Substitutions in a minibinder against a sulfotransferase family protein

The target is a sulfotransferase family 2 domain-containing protein from Ascidiaceihabitans sp., possibly just one domain of it.

Target sequence: MDKAFRFSVVRNPVERAASSFHFICFTQKKSLPQFYADRVRMNVLGFDWDNDPYTQIGFSKFLHYVEQEATMVRTAGRLADPHFRPQAMNMSLELLDPHLVFRVDDLAEGLDTLAHNLGRPAVAQETSKARLNAQPERQTYTAEMALIERVYADDFEIYESASLQLRKDWTIPNRAL

Starting binder, the first parent: MKLEDFKEVIDDKLGRVFLVDKNGEVYPLVPESEAEPYKKFIITPIEVDGKKRVLVKLEPKED

Predicted complex (target, then binder):
């Protein structure tokens, strides 16, 4: 039997939503090819790329775009981009069924839990002190909480239930056989 | 990608499921129905729990 250990790491959906919006705005500011199709579709839906980046109104329009993309897979034959679609859609629990789902805030402990369950030495602690991409909230988007909660509803439950305890049985490989 | 290097890219990978092999190599695990965007990579199908088929191990294809 193939006993592949599976895991996922999740972020607070409020923090992730803001970070994702800033990221797609950054890709437009730098004329990057990443998210070009998404930027075109956002424009078709009324996102004003001259005035809306990094604004509260722009964030609301972005969240409506994400909501629409999360429902389009059947009719349009495309998947919303994994960077800003709900984490629940990335996870596909019924198909992928991870043994461990932990919060990015617990990254050091989570990586040690992984190493333990793989029968491997602990991961280096230097980088567990700070994530390379950890960003403090730099810009707030007040009055958007109801929309975030609607768009990312499943992610709140996933985040709240995330822990360092395994979700299902696992036998740690015996390295000394 | 090695498990010790995973922390450098985690914010790009949130919510995704990964498989870790016995050598500490980390592979993205995607449902077969989501594999089309990855057609420029070598995709190695695996089974989870002996009854499901998922895709894992994205490697660049040779030119």
């Amino acid at each position: 039997m193939d006993k592949a250990f599976r895991f996922s790491v999740v972020r607070n959906p409020v923090e992730r939503a803001a970070s994702s919006f800033h990221f797609i705005c950054f890709t437009q500011k730098k004329s990057l090819p990443q998210f070009y199709a998404d930027r075109v579709r956002m424009n078709v839906l009324g996102f004003d790329w001259d005035n809306d980046p990094y604004t509260q109104i722009g964030f609301s329009k972005f969240l409506h775009y994400v909501e629409q993309e999360a429902t389009m897979v059947r009719t349009a034959g495309r998947l919303a981009d994994p960077h800003f679609r709900p984490q629940a859609m990335n996870m596909s629990l019924e198909l992928l069924d991870p043994h461990l789902v932990f919060r990015v805030d617990d990254l050091a402990e989570g990586l040690d839990t992984l190493a333990h369950n793989l029968g491997r030495p602990a991961v280096a602690q230097e980088t567990s002190k700070a994530r390379l991409n950890a960003q403090p909230e730099r810009q707030t988007y007040t009055a958007e909480m109801a929309l975030i909660e609607r768009v990312y509803a499943d992610d709140f439950e996933i985040y709240e239930s995330a822990s360092l305890q395994l979700r299902k049985d696992w036998t740690i490989p015996n390295r000394a056989l | 990608m090695k498990l010790e290097d995973f922390k450098e890219v985690i914010d790009d990978k949130l919510g995704r499921v990964f498989l870790v092999d016995k050598n500490g190599e980390v592979y993205p695990l995607v449902p077969e129905s989501e594999a089309e965007p990855y057609k420029k990579f070598i995709i190695t199908p695996i089974e989870v729990d002996g009854k499901k088929r998922v895709l894992v191990k994205l490697e660049p294809k040779e030119d």

All structures and binding changes here come from a model's assessment of each predicted interface, and none is measured.

What does R53F do to the binder? Predicted affinity falls sharply. The binder's R53, in its fourth strand, has no lasting contact with the target, yet with phenylalanine there the model cannot place the binder reliably. The contacts offer no explanation.

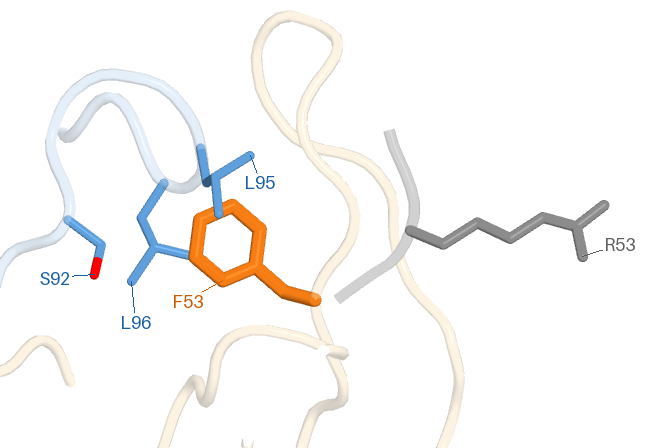
R53F with target S92, L95 and L96; in close-ups the old side chain is gray, the new one orange and the target's residues blue. In every panel, a dashed line is a polar contact in that particular model; the text follows the consensus of the predictions, so the two can differ.

How does L3A fare? It scores about level with the parent, which is kept. L3, in the binder's first helix, rests against target L114, whereas alanine only grazes target T127. The pose shifts and the binder's M1 takes over L114, perhaps making up for the missing leucine.

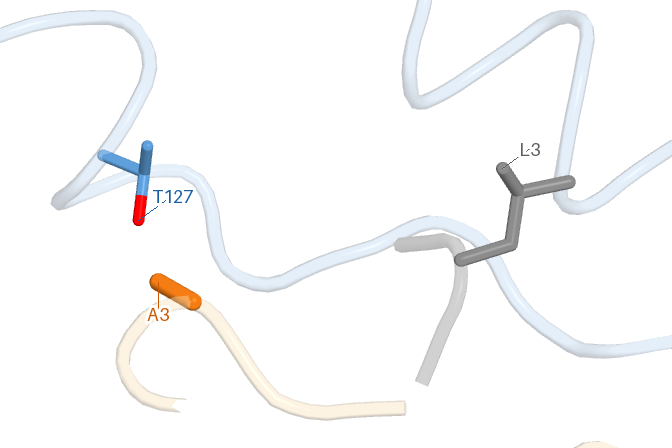
L3A with target T127.

What happens with V17Y? The mutant is far less likely to bind, by the model. V17, in the binder's first strand, nestles against target M91, L96 and P98. Tyrosine leaves no dependable pose, probably because its ring is too bulky for this nonpolar spot.

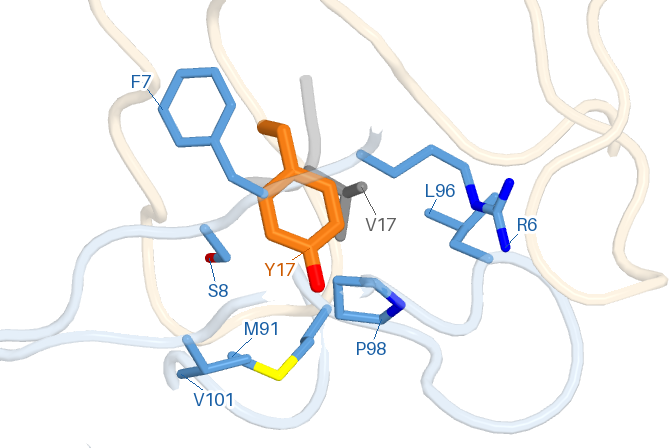
V17Y with target residues including M91, L96 and P98.

What about I10E+D12E+L29M? This is a much poorer predicted binder, with no convincing placement. In the parent, loop residue I10 touches target V9 and V104, D12 brushes target F23 and H83, and L29 in the second strand lies on target R6 and L96. A charge at the nonpolar I10 contact could be costly, but the three effects cannot be separated.

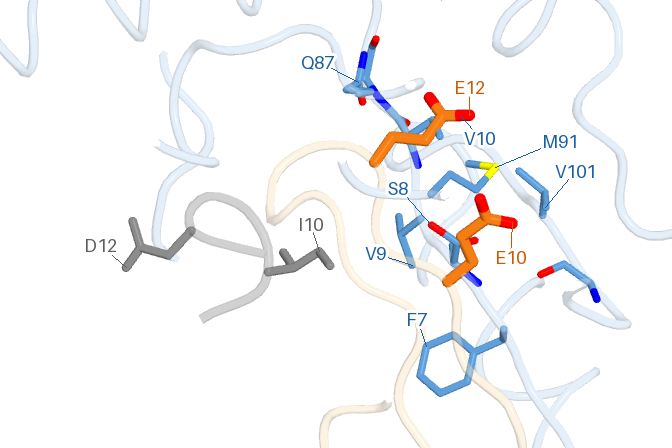
I10E and D12E with target residues including V9, V10 and R11.

How does V17F+G24S+V26T compare? It scores far below the parent and has no settled pose. In the binder's second strand, G24 skims target R120 and V26 leans on target F7, a contact that a more polar threonine may suit less well. An aromatic ring at 17 again accompanies a large drop, consistent with crowding, though it is not isolated here.

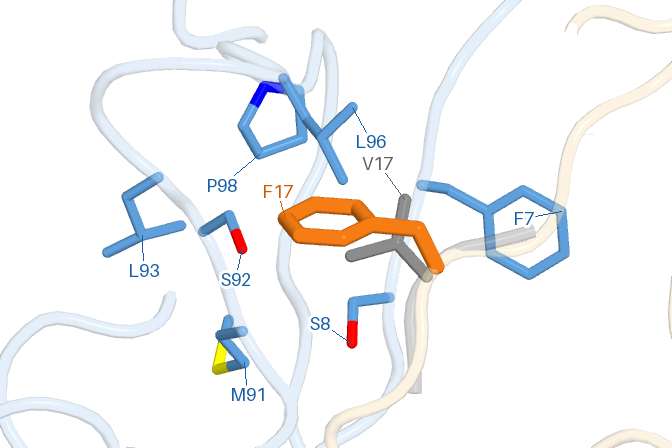
V17F with target residues including M91, L96 and P98.

What comes of K7E+E8I+V54D? Predicted affinity drops steeply, and the pose becomes uncertain. The parent's K7, in the first helix, meets target T127, E8 just beyond it meets target L132, and V54 in the fourth strand meets target L96. Aspartate is a poor partner for leucine and seldom favors a strand, making V54D one possible cause.

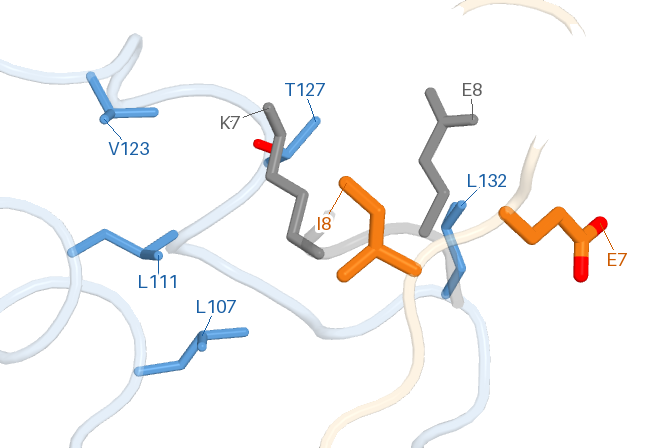
K7E and E8I with target residues including T127 and L132.

Where does L3Q+R16K+F18Y land? It scores well below the parent, without a trustworthy pose. Besides L3 on target L114, it alters loop residue R16, which touches target P82 and N90 and forms a backbone hydrogen bond with target S8. It also alters first-strand F18, which pairs backbones with target F7 and packs against it. No single substitution can be blamed.

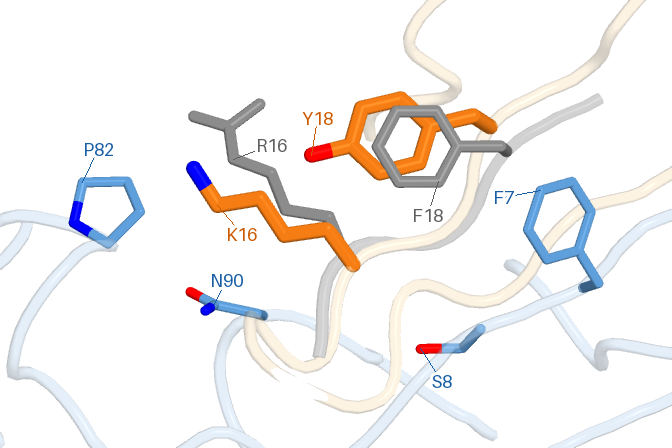
R16K and F18Y with target F7, S8, P82 and N90.

And L3K by itself? By the model, binding becomes far less likely, and no clear pose emerges. Since alanine is tolerated here, losing leucine seems an insufficient reason. More plausibly, a long, charged side chain is unwelcome beside target L114.

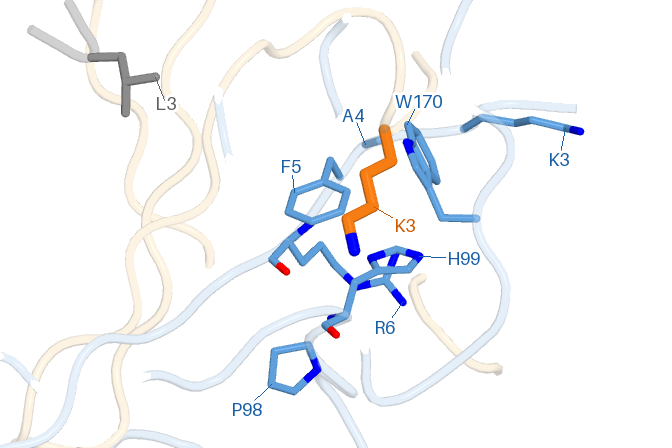
L3K with target residues including A4, F5 and R6.

What does V9T+N23D+R53F give? It is a better predicted binder and becomes the parent. In the binder's loops, position 9 still makes no steady contact, and D23 keeps the backbone hydrogen bond that N23 makes with target R120. F53 now lies against target S92, L95 and L96, a largely nonpolar patch suited to a ring. The binder's L3, I10 and K51 gain target A115, L107 and L95 respectively, while I10 and L14 give up some contacts. R53F alone scores far lower, so the gain appears to depend on one or both of its companions.

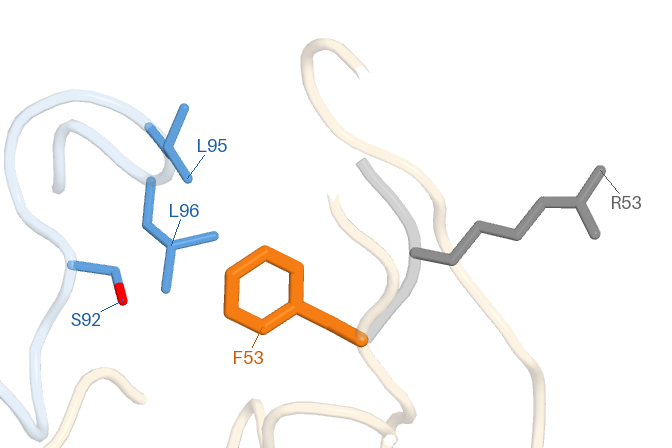
R53F with target S92, L95 and L96.

What is the effect of K51S? Predicted affinity holds roughly steady, and the parent stays. K51, in the binder's fourth strand, packs against target L95, which the shorter serine hardly reaches. The binder's L3 also loses target A115. Neither contact seems essential.

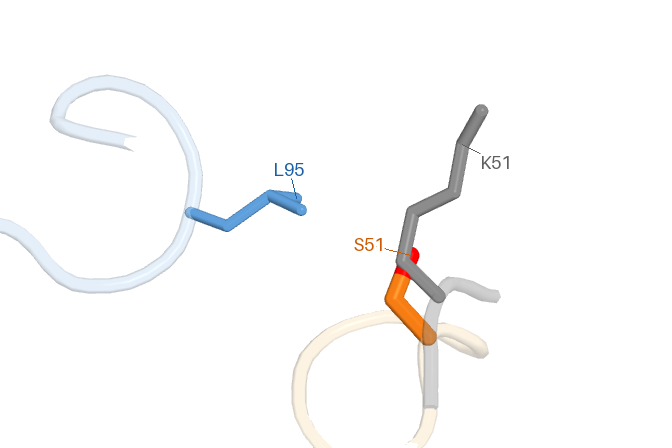
K51S with target L95.

How does the model judge F6Q+I10Q+G15A? The mutant is about as likely to bind as the parent and is not carried forward. Position 6, in the binder's first helix, trades target F7 for L111, and position 10 lets go of target L107. Loop residue 15 loses its backbone pairing with target V9 but touches target Q87 and M91, while the binder's L14 moves toward target P82 and H83. These gains and losses may cancel.

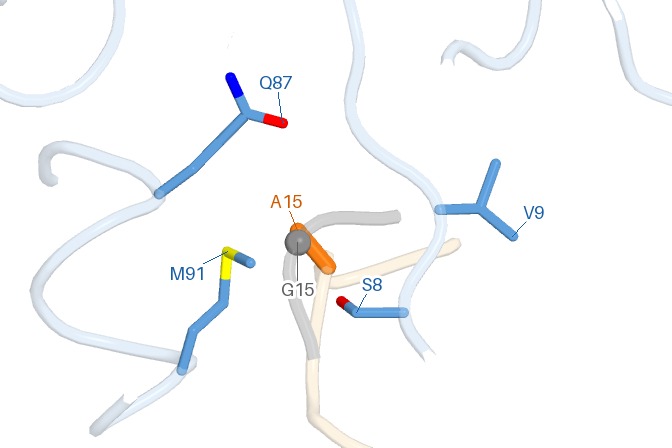
G15A with target S8, V9, Q87 and M91.

What follows from D12R? It scores much the same as the parent, which remains in place. Either side chain at this binder loop position only brushes target H83, which probably explains why reversing the charge matters so little.

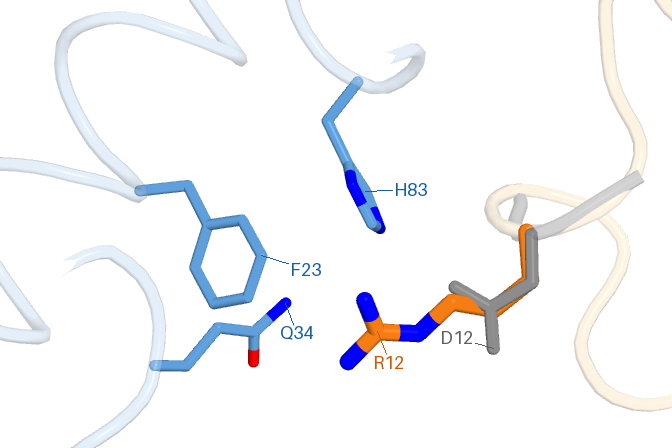
D12R with target F23, Q34 and H83.

How does V20K turn out? It is a far poorer predicted binder, lacking any reliable pose. V20, in the binder's first strand, pairs backbones with target F5 and tucks against target F7 and L118. Lysine would bring a charge among those nonpolar groups and could disturb the pairing.

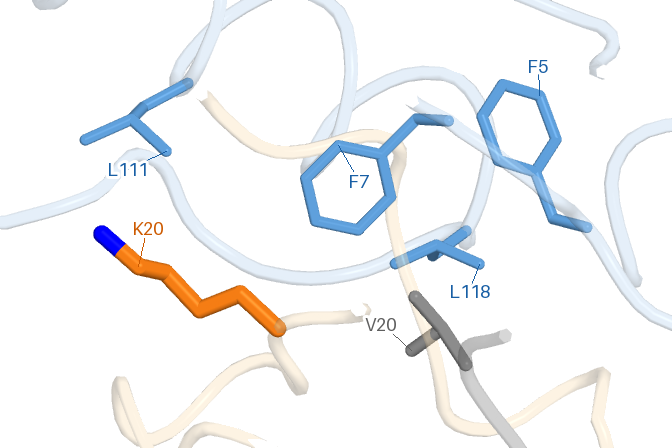
V20K with target F5, F7, L111 and L118.

What about L29R? Predicted affinity falls a long way. Arginine still lies on target R6 and L96, as the binder's leucine does, but it puts a positive charge close to R6, and repulsion is a likely cost. Among other changes, the binder's E34 loses its salt bridge with target R85 while D11 gains one with target R11.

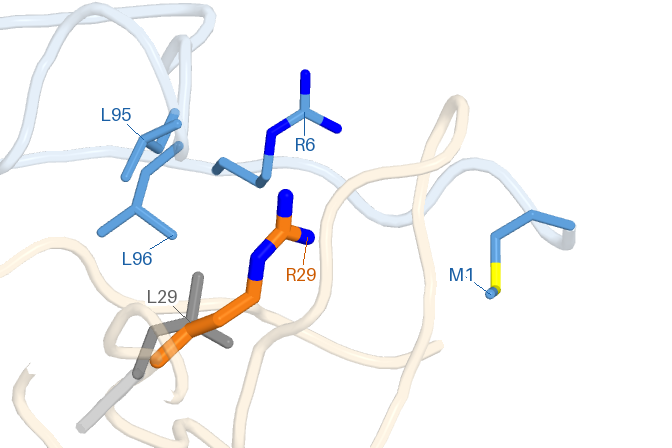
L29R with target M1, R6, L95 and L96.

What does V48I do? It scores above the parent and takes its place. In the binder's third strand, valine touches target L95, while isoleucine meets target R6 instead. The binder's F6 also picks up target V9. Isoleucine keeps the branched shape that strands favor, and its extra carbon may fit better along the arginine's nonpolar stem.

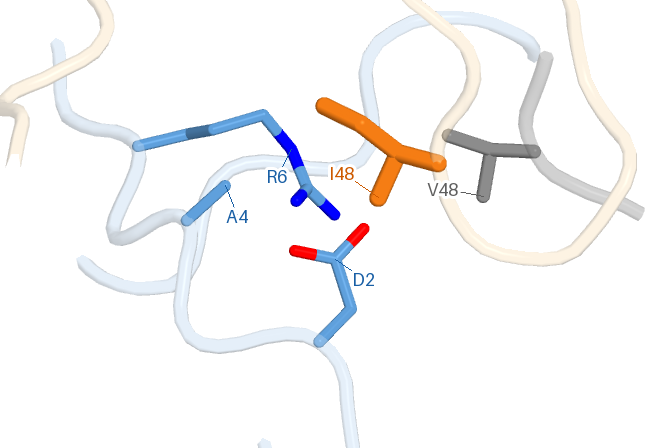
V48I with target D2, A4 and R6.

How does E4K+G15K+D49S perform? The model rates it much less likely to bind. Position 4, in the binder's first helix, grazes target V123 either way, and loop residue 49 goes from no steady contact to a hydrogen bond with the backbone of target L95. K15 touches target Q87 but loses glycine's pairing with target V9. The pose shifts, and the binder's F6 and L14 also leave V9. The mutant containing G15A tolerates losing that pairing, so lysine's size or charge, or the other substitutions, may matter more.

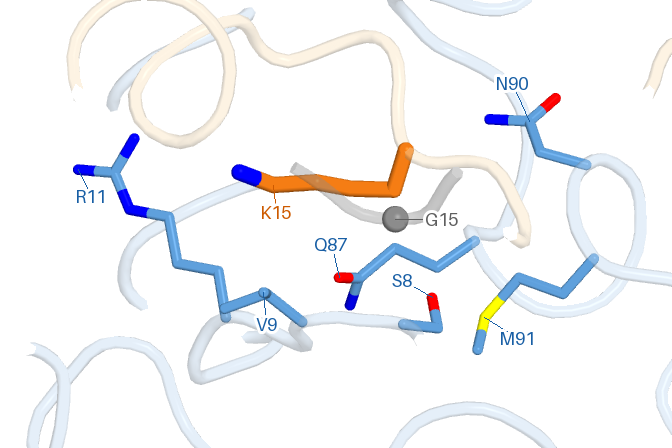
G15K with target residues including V9, R11 and Q87.

What is the result of F6W+F18Y+D49N? Predicted affinity falls. The binder's W6 keeps target F7 and V9, Y18 keeps its packing and backbone pairing with F7, and N49 adds a hydrogen bond to the backbone of target L95. However, the pose shifts and the binder's I48 moves from target R6 to L96. The larger rings may be nudging the binder, though no mutant tests them alone.

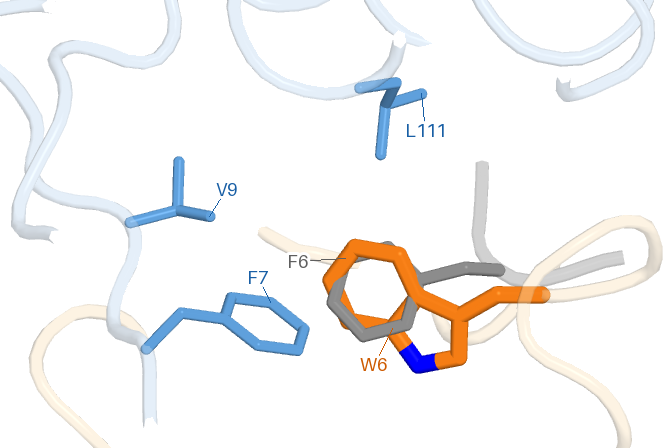
F6W with target F7, V9 and L111.

How does K7Y compare? It is a poorer predicted binder. The lysine, in the binder's first helix, only skims the target around L107, L111 and Q125, whereas tyrosine presses on L107 and Q125. The binder's L14 and G15 gain backbone hydrogen bonds too, so the contacts do not explain the decline.

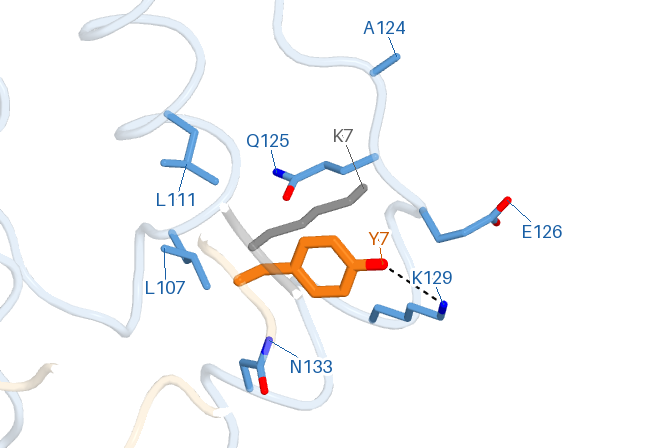
K7Y with target residues including L107, L111 and Q125.

What happens with L29M alone? It scores below the parent, although methionine touches the same target R6 and L96. Leucine's compact, branched shape may fit here better than the flexible chain of either methionine or arginine.

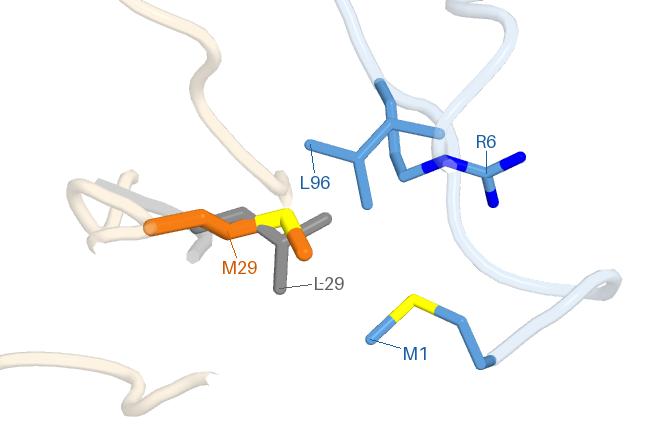
L29M with target M1, R6 and L96.

The best design overall carries V9T+N23D+V48I+R53F. It is a far better predicted binder than the start, and the model is confident in its interface.

Final binder: MKLEDFKETIDDKLGRVFLVDKDGEVYPLVPESEAEPYKKFIITPIEIDGKKFVLVKLEPKED

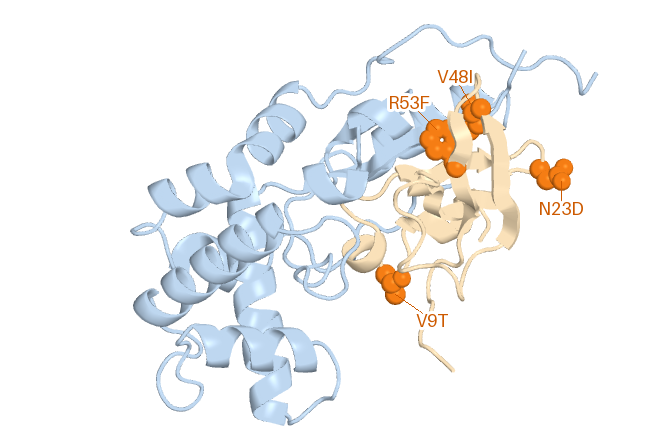
The whole final complex, with the target pale blue, the binder pale orange and the side chains that differ from the start as orange spheres.

What does this target want from a binder? The predictions favor backbone pairing of the binder's G15, F18 and V20 with target V9, F7 and F5, surrounded by nonpolar side chains of suitable size. They favor valine at binder position 17, against target M91, L96 and P98, and at 20, against target F7 and L118. Binder position 29 does best with leucine on target R6 and L96, and 48 with isoleucine on R6. Phenylalanine at 53 covers target L95 and L96, but is favored only in the company of V9T+N23D.

Binder positions 12 and 51 appear forgiving, and 3 accepts alanine as well as leucine. The predictions argue against lysine at 3 or 20, arginine or methionine at 29, aromatic rings at 17 and tyrosine at 7, where closer packing brings no predicted benefit.